# Substitutions in a minibinder against a DUF3168 domain-containing protein

The target is a DUF3168 domain-containing protein from Burkholderiaceae.

Target sequence: MLDLVAFVKPVLDEITGQDVRVWSAGQRVVTANWQIPVATSATWPARALEIEMAHDVAEQLSNADQSALYQLQRSLDRYLRARLGVHCKQDKPGYAIVIVVDRLMAP

Starting binder sequence: MRLSAPERRRLREALYDAAHERYEENVRAAEERKGPLSIDERQAHLATLAKSFARIDRVVDGLA

Predicted starting complex, target first:
Amino acid sequence: MLDLVAFVKPVLDEITGQDVRVWSAGQRVVTANWQIPVATSATWPARALEIEMAHDVAEQLSNADQSALYQLQRSLDRYLRARLGVHCKQDKPGYAIVIVVDRLMAP
Amino acid sequence: MRLSAPERRRLREALYDAAHERYEENVRAAEERKGPLSIDERQAHLATLAKSFARIDRVVDGLA
Repeated sequence: MLDLVAFVKPVLDEITGQDVRVWSAGQRVVTANWQIPVATSATWPARALEIEMAHDVAEQLSNADQSALYQLQRSLDRYLRARLGVHCKQDKPGYAIVIVVDRLMAP
Repeated sequence: MRLSAPERRRLREALYDAAHERYEENVRAAEERKGPLSIDERQAHLATLAKSFARIDRVVDGLA
């Protein structure tokens, strides 16, 4: 059984520099909360993020060994930094972000 | 009333968990009524959760 929270949380903690709160919200979905983006906004007292893994990605993660999972975490890191970086520059009060991960590239 | 930093952290986490449980219940109920939600519909539910988190932060930070 894939522990999606354990897969996603370290990546979010690194990106934000915070102890991000992450919940399971379904077999392929996690929800996350952090109070302030690391570098970019004093105007965002809290943020909600939902990350959904597409079916293919969830199967890929379920079948991966530990070395592959580490590389997929690096791929997720790149994907989320690109998506969250854009959102941080456009922050608004009460901002909520839904991200669908439809592809992760293992080396 | 004043709470210590550890007490505020514990309270904040408990309030976040409660808000998230309601969010999950609301999404589940909506999906039971009308099937899978669109991205826009999920965004709307998540935005309500984000507002709840912001309110929780304001209340808990005020107890410092």

Every structure and binding outcome described here is a computed prediction, not a measurement.

## 1. Y16V and H20I

On the binder's first helix, Y16 and H20 both rest against target W23, and they hydrogen-bond to target N33 and T31, respectively. Combining Y16V with H20I gives a large predicted loss. The binder can no longer be placed reliably on the target, probably because branched aliphatic side chains replace neither the flat rings nor their polar atoms.

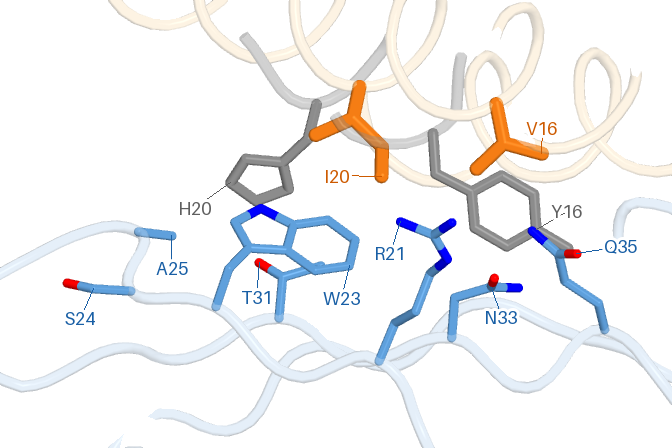
Y16V and H20I near target W23, T31 and N33, with old side chains in gray, new ones in orange and target residues in blue. Dashes in these pictures mark polar contacts in a single prediction; some don't hold up in repeat predictions, and the text doesn't count them.

## 2. D17W and I39Q

Binder D17 forms a salt bridge with target R21 and a hydrogen bond with W23, while binder I39 grazes target V98 and V100. The D17W and I39Q candidate is expected to hurt binding relative to the baseline, the best design so far. W17 only brushes target W23, Q39 skims V98, and binder Y16 loses its hydrogen bond to N33. Removing the carboxylate is a plausible cause, although I39Q may contribute.

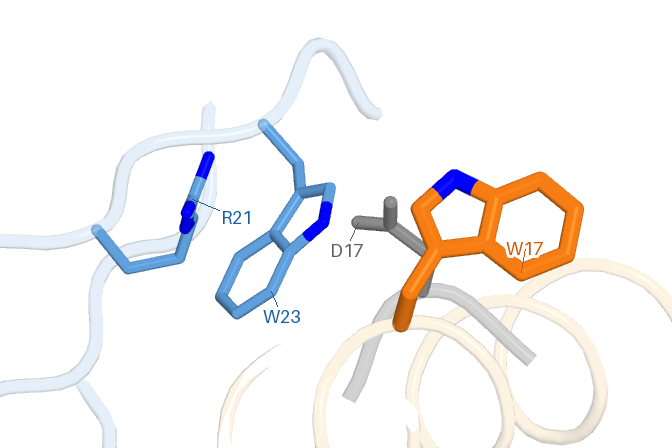
D17W beside target R21 and W23.

## 3. F53N and D57L

On the second helix, binder F53 lies against target W23, N33 and A48, and binder D57 just reaches target Q35. Together, F53N and D57L are expected to hurt severely. No dependable binding mode emerges. A small amide likely covers the ring's footprint poorly, and leucine may be ill suited to the polar surroundings of position 57.

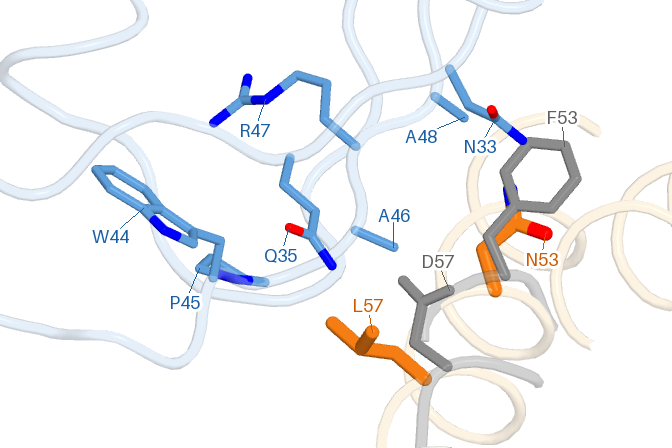
F53N and D57L with target N33, Q35, R47 and A48.

## 4. R42L and A50Q

R42L replaces the binder arginine that pairs with target E50 and E52, and A50Q enlarges a residue lying against target G94. The predicted loss is large. The binder's placement becomes uncertain, which could reflect the missing positive charge, crowding where only a methyl group sat, or both.

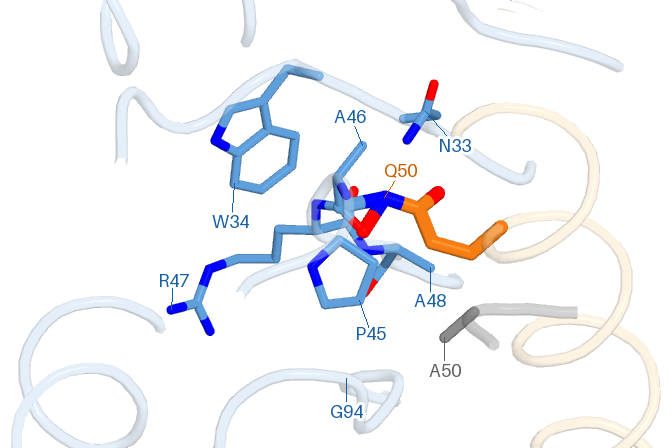
A50Q among target residues including R47, A48 and G94.

## 5. H20L, R42Y and L46H

Binder L46 sits across the target strands bearing A48, L49, E50, A96 and I97. Here L46H accompanies H20L, at the contact with target W23 and T31, and R42Y, at the salt bridges to E50 and E52. This combination is expected to hurt greatly. It yields no convincing complex, and with hydrogen bonding, charge and nonpolar packing all altered, no one substitution can be blamed.

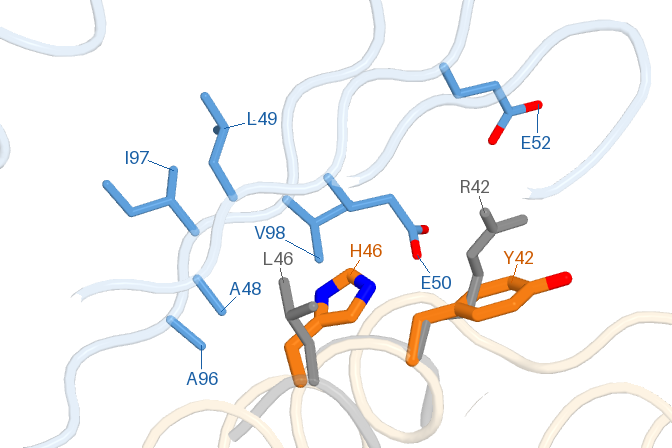
L46H and R42Y, laid onto the earlier design's pose, near target A48, E50, E52 and A96.

## 6. D57T

D57T exchanges a binder carboxylate in marginal contact with target Q35 for a neutral, branched side chain. The result is a predicted loss. T57 remains at the fringe of Q35, and binder Y16 loses its hydrogen bond to target N33. These small changes do not clearly explain the outcome.

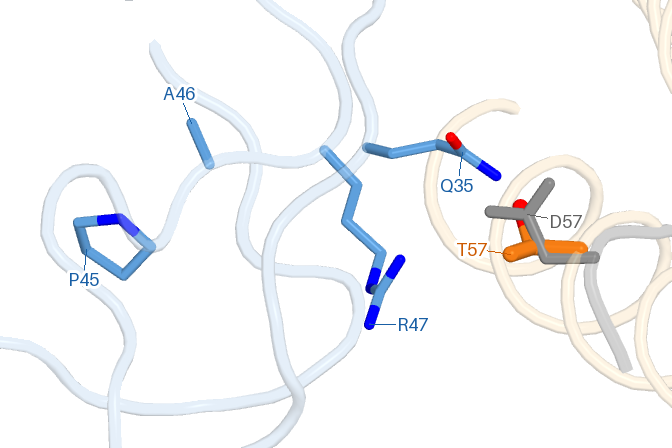
D57T with target Q35, P45, A46 and R47.

## 7. R12M and L49M

Binder R12 leans on target Q35, and binder L49 lightly touches target T31. Placing methionine at both positions brings a large predicted loss. M12 has no lasting partner, and M49 grazes target A48. Binder Y23 takes over from H20 in packing against target T31, while the bond from Y16 to target N33 disappears. The first helix may have shifted, but which substitution matters is unresolved.

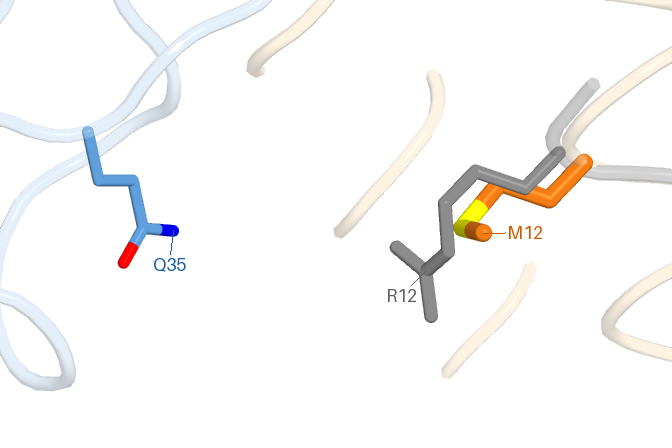
R12M beside target Q35.

## 8. D17E

D17E keeps the binder's negative charge but lengthens the side chain that engages target R21 and W23. It is expected to hurt. E17 makes no salt bridge and only brushes W23; binder Y16 also loses its bond to target N33, and binder A50 leaves target G94. Charge alone therefore seems insufficient, as aspartate's shorter reach probably positions the carboxylate for both partners.

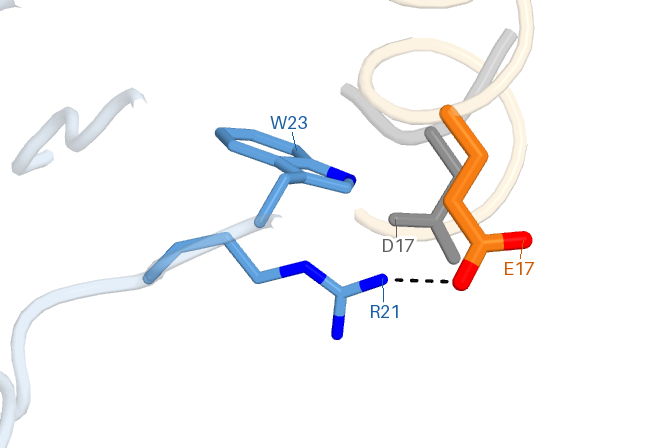
D17E with target R21 and W23.

## 9. I39F, Q43T and D57M

Binder Q43 hydrogen-bonds to the backbone of target A96, whereas I39 merely skirts target V98 and V100, and D57 skirts Q35. Making I39F, Q43T and D57M together produces a large predicted loss. With no trustworthy arrangement of the chains, the effects of added bulk, shortened reach and lost charge cannot be separated. The starting design remains the baseline.

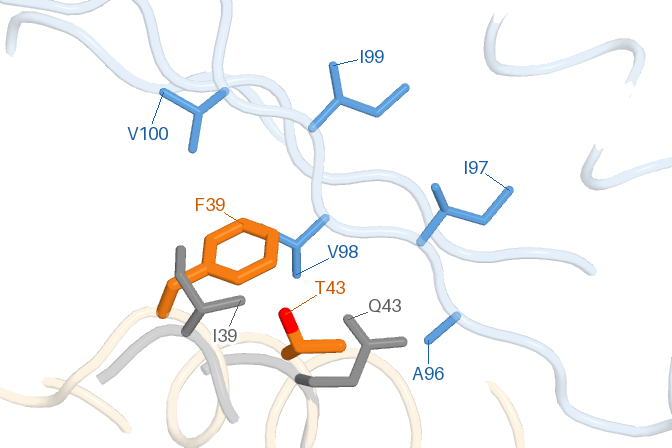
I39F and Q43T, laid onto the earlier design's pose, along target A96 to V100.

## 10. A54D

Binder A54 has no persistent contact with the target, and A54D puts a short acidic side chain there. The substitution is expected to help, and this candidate becomes the baseline.

D54 lies against target R47 and Y95, forming a salt bridge with the former and a hydrogen bond with the latter. Binder A50 trades target G94 for Y95, binder K51 also meets Y95, and binder R42 gains contact with V98. The aspartate likely anchors the second helix to these target loops. The bond from binder Y16 to target N33 vanishes here too, so its absence alone is a poor explanation for earlier losses.

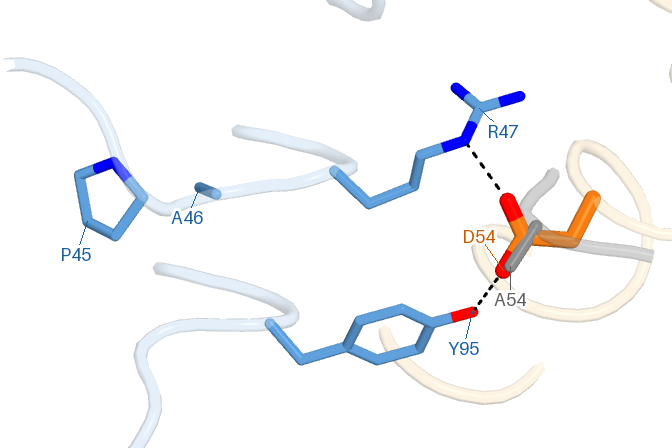
A54D with target P45, A46, R47 and Y95.

## 11. D17M and D54V

D17M and D54V put nonpolar residues in place of the binder aspartates that engage target R21 and W23 on one side and R47 and Y95 on the other. A large predicted loss follows. M17 grazes W23 and V54 still touches R47, but neither can form a salt bridge. Binder E13 now meets target R21, while the backbone of binder F53 loses a hydrogen bond to R47. Packing near these arginines appears to be a poor replacement for pairing with their charges.

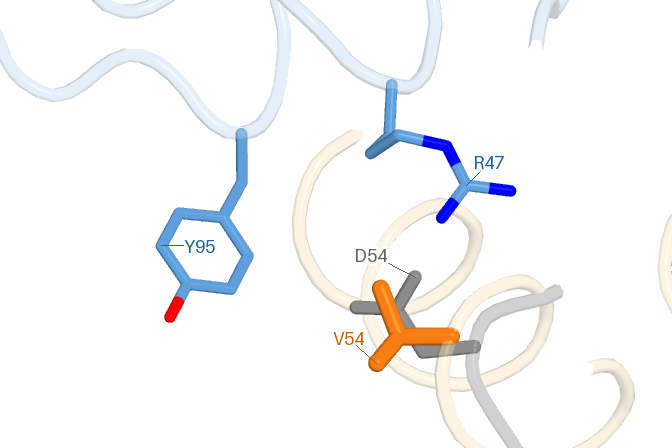
D54V beside target R47 and Y95.

## 12. R12H and L46Y

In the baseline, binder R12 touches and hydrogen-bonds to target Q35, and L46 covers the target strands around A48 and A96. R12H with L46Y is expected to hurt substantially. The chains adopt no credible joint arrangement. Tyrosine may be too bulky for the leucine site, though this pair does not isolate its effect.

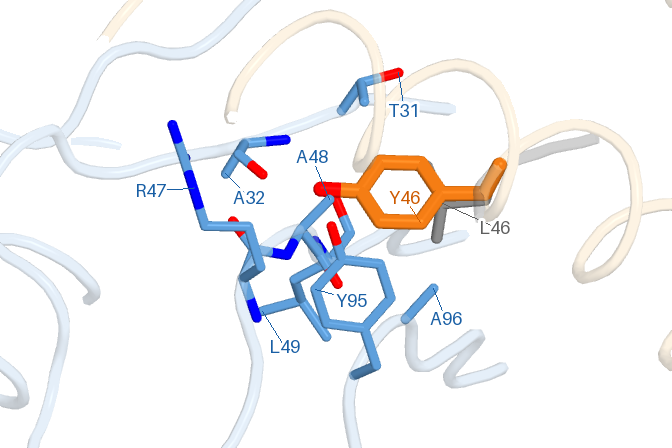
L46Y, laid onto the earlier design's pose, near target T31, A48, L49 and A96.

## 13. R12N and E13Q

R12N shortens the binder side chain bonded to target Q35, and E13Q neutralizes one at the edge of target R21. Predicted binding is essentially unchanged, and the baseline stays. N12 makes no sustained contact, while Q13 brushes target R21 and W23. The Q35 interaction thus looks dispensable, unless E13Q offsets its removal.

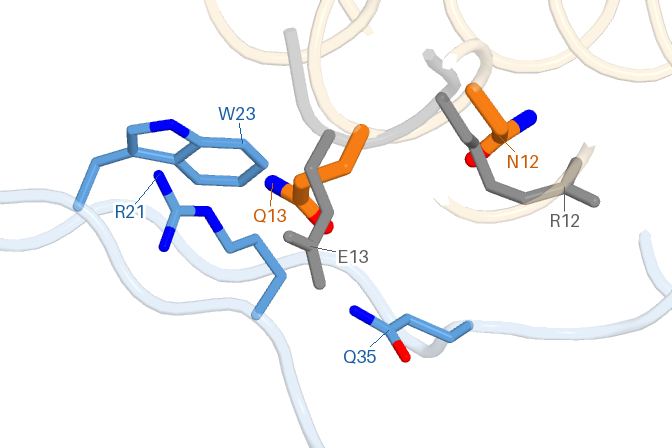
R12N and E13Q with target R21, W23 and Q35.

## 14. Y23K and E24H

Binder Y23 hydrogen-bonds to target E50, and binder E24 scarcely reaches target S24 and A25. Y23K with E24H gives a predicted gain, and both are carried forward. K23 forms a salt bridge with E50, and H24 settles against A25. Either contact may contribute, as may the more positive charge that the helix now presents near the target's acidic patch.

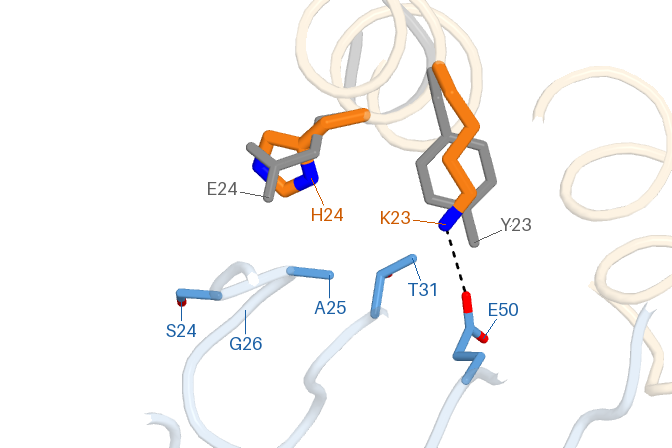
Y23K and E24H near target S24, A25 and E50.

## 15. E32R

E32R reverses the charge of a first-helix binder residue that has no regular target partner. The expected effect is neutral, and the substitution is not retained. R32 likewise stays clear of the target, suggesting that charge matters little this far from the interface.

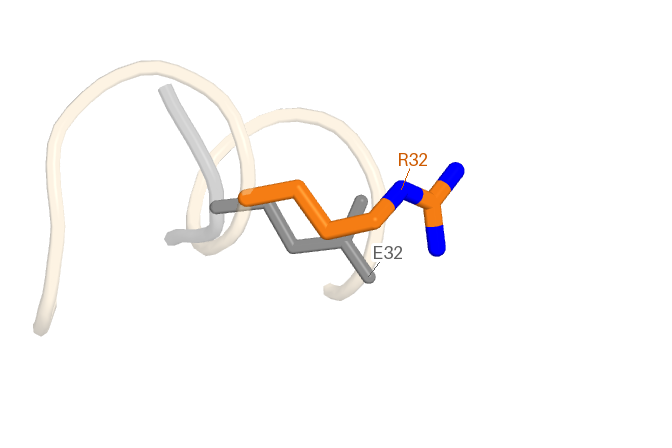
E32R, with no target residue close enough to be drawn.

## 16. H24Q, Q43V and F53W

Binder H24 rests on target A25, and Q43 now lies against target V98. Binder F53 touches target W23, N33 and R47, with its backbone bonded to R47. The combination of H24Q, Q43V and F53W is expected to help and becomes the baseline.

Q24 keeps the A25 contact and adds a hydrogen bond to that residue's backbone. V43 offers a nonpolar surface to target V98, and W53 spreads over target W23, A32, N33 and A48. Binder Y16 and L46 give up packing against target N33 and I97, respectively. The broader ring, the new bond and the valine pairing could each outweigh these costs, but their shares are unknown.

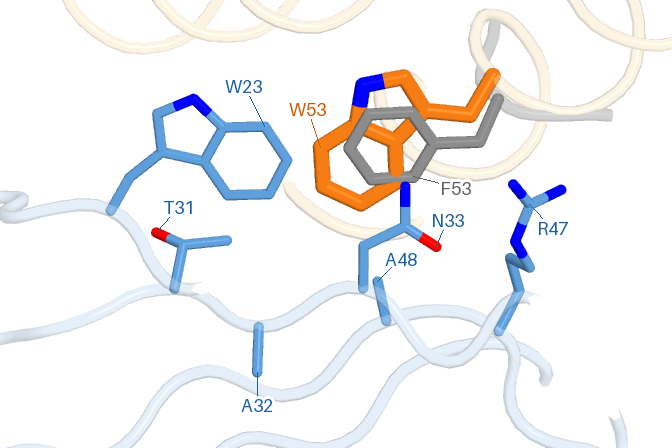
F53W with target W23, A32, N33, R47 and A48.

## 17. L46F and D54E

L46F enlarges the binder residue seated on target A48, L49, E50 and A96, while D54E extends the acid held by target R47 and Y95. The predicted loss is large. F46 keeps the leucine's partners and adds target T31 and V98, but E54 holds no stable contact. Binder Y16 regains target N33 while losing a hydrogen bond to R47, and binder R42 and A50 part from target V98 and R47, respectively. The ring may wedge the helix away, or glutamate may overshoot its partners; extra contacts at one position need not improve the whole interface.

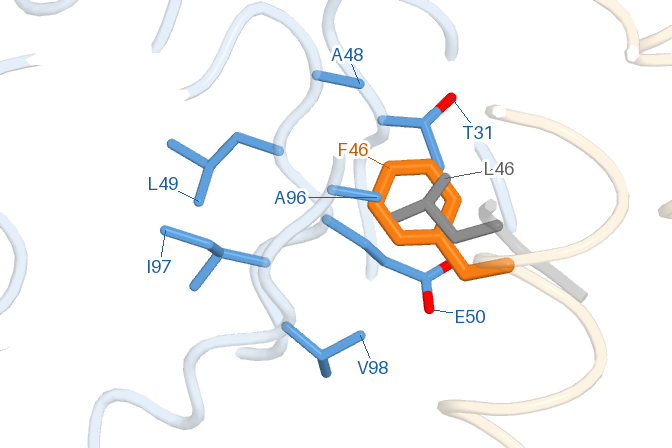
L46F among target T31, A48, L49, E50, A96 and V98.

## 18. L46P

L46P alone replaces the binder leucine lying across the target strands at A48 and A96. It is expected to hurt badly. No reliable complex is predicted, probably because proline both shrinks the packing surface and removes a backbone hydrogen-bond donor from the helix.

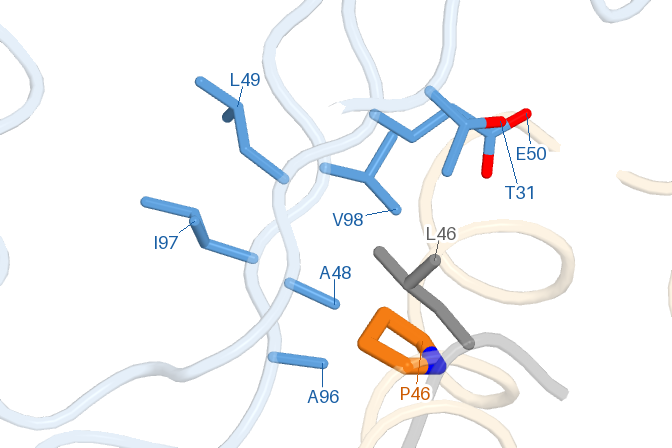
L46P, laid onto the earlier design's pose, near target A48, L49, E50 and A96.

## 19. R42K

Binder R42 pairs with target E50 and E52 and leans on V98; R42K preserves its positive charge. Little change in binding is predicted, so the baseline keeps arginine. K42 retains only the E52 salt bridge, which may suffice when binder K23 is available to pair with target E50.

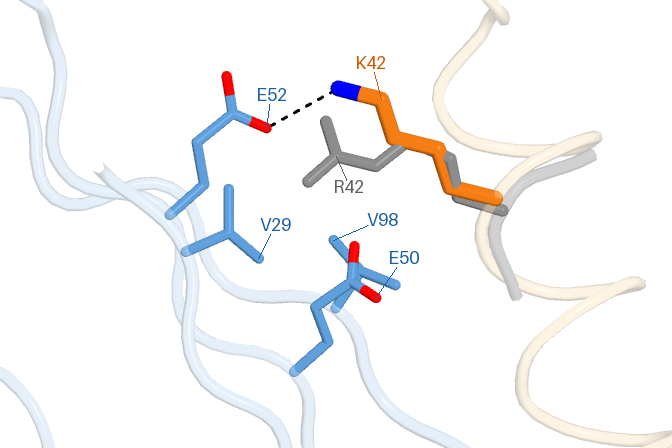
R42K with target V29, E50, E52 and V98.

## The resulting design and what the predictions favor

Candidate 16 ranks highest overall. It differs from the starting design by Y23K, E24Q, Q43V, F53W and A54D, which together give a large predicted gain.

Final binder sequence: MRLSAPERRRLREALYDAAHERKQENVRAAEERKGPLSIDERVAHLATLAKSWDRIDRVVDGLA

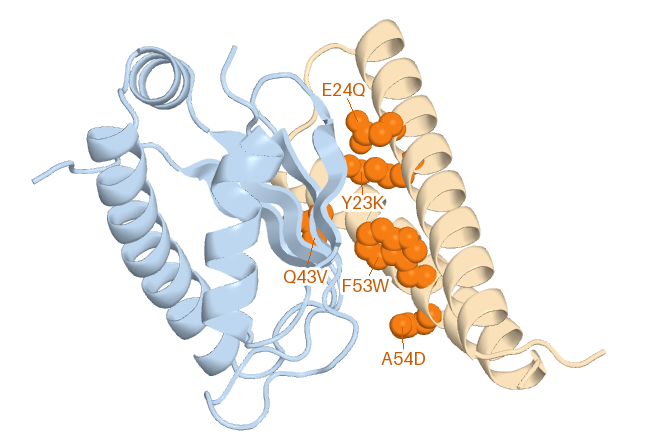
The whole final complex, with the target in pale blue, the binder in pale orange and side chains that differ from the start as orange spheres.

The predictions favor a binder that covers the target's strands with well-fitted nonpolar side chains: leucine at 46 over target A48 and A96, and an aromatic ring at 53 beside target W23 and N33. Valine at 43 is compatible with target V98. On the first helix, binder Y16 and H20 combine ring packing against target W23 with hydrogen bonds, while Q24 reaches the backbone of target A25.

Around this center, the favored charges complement the target's. Binder aspartates at 17 and 54 pair with target R21 and R47 and hydrogen-bond to W23 and Y95, and binder D57 also pairs with R47. Binder A50 and K51 add packing against target Y95. Positive residues at 23 and 42 face target E50 and E52, with either arginine or lysine acceptable at 42. Binder positions 12, 13 and 32 tolerate at least some substitutions.

The predictions argue against proline at 46, a longer acid at 17 and threonine at 57. On the less direct evidence of combined substitutions, they also discourage rings at 46, glutamate or valine at 54, a bulkier residue at 50, an uncharged residue at 42, and removal of the rings at 16, 20 and 53.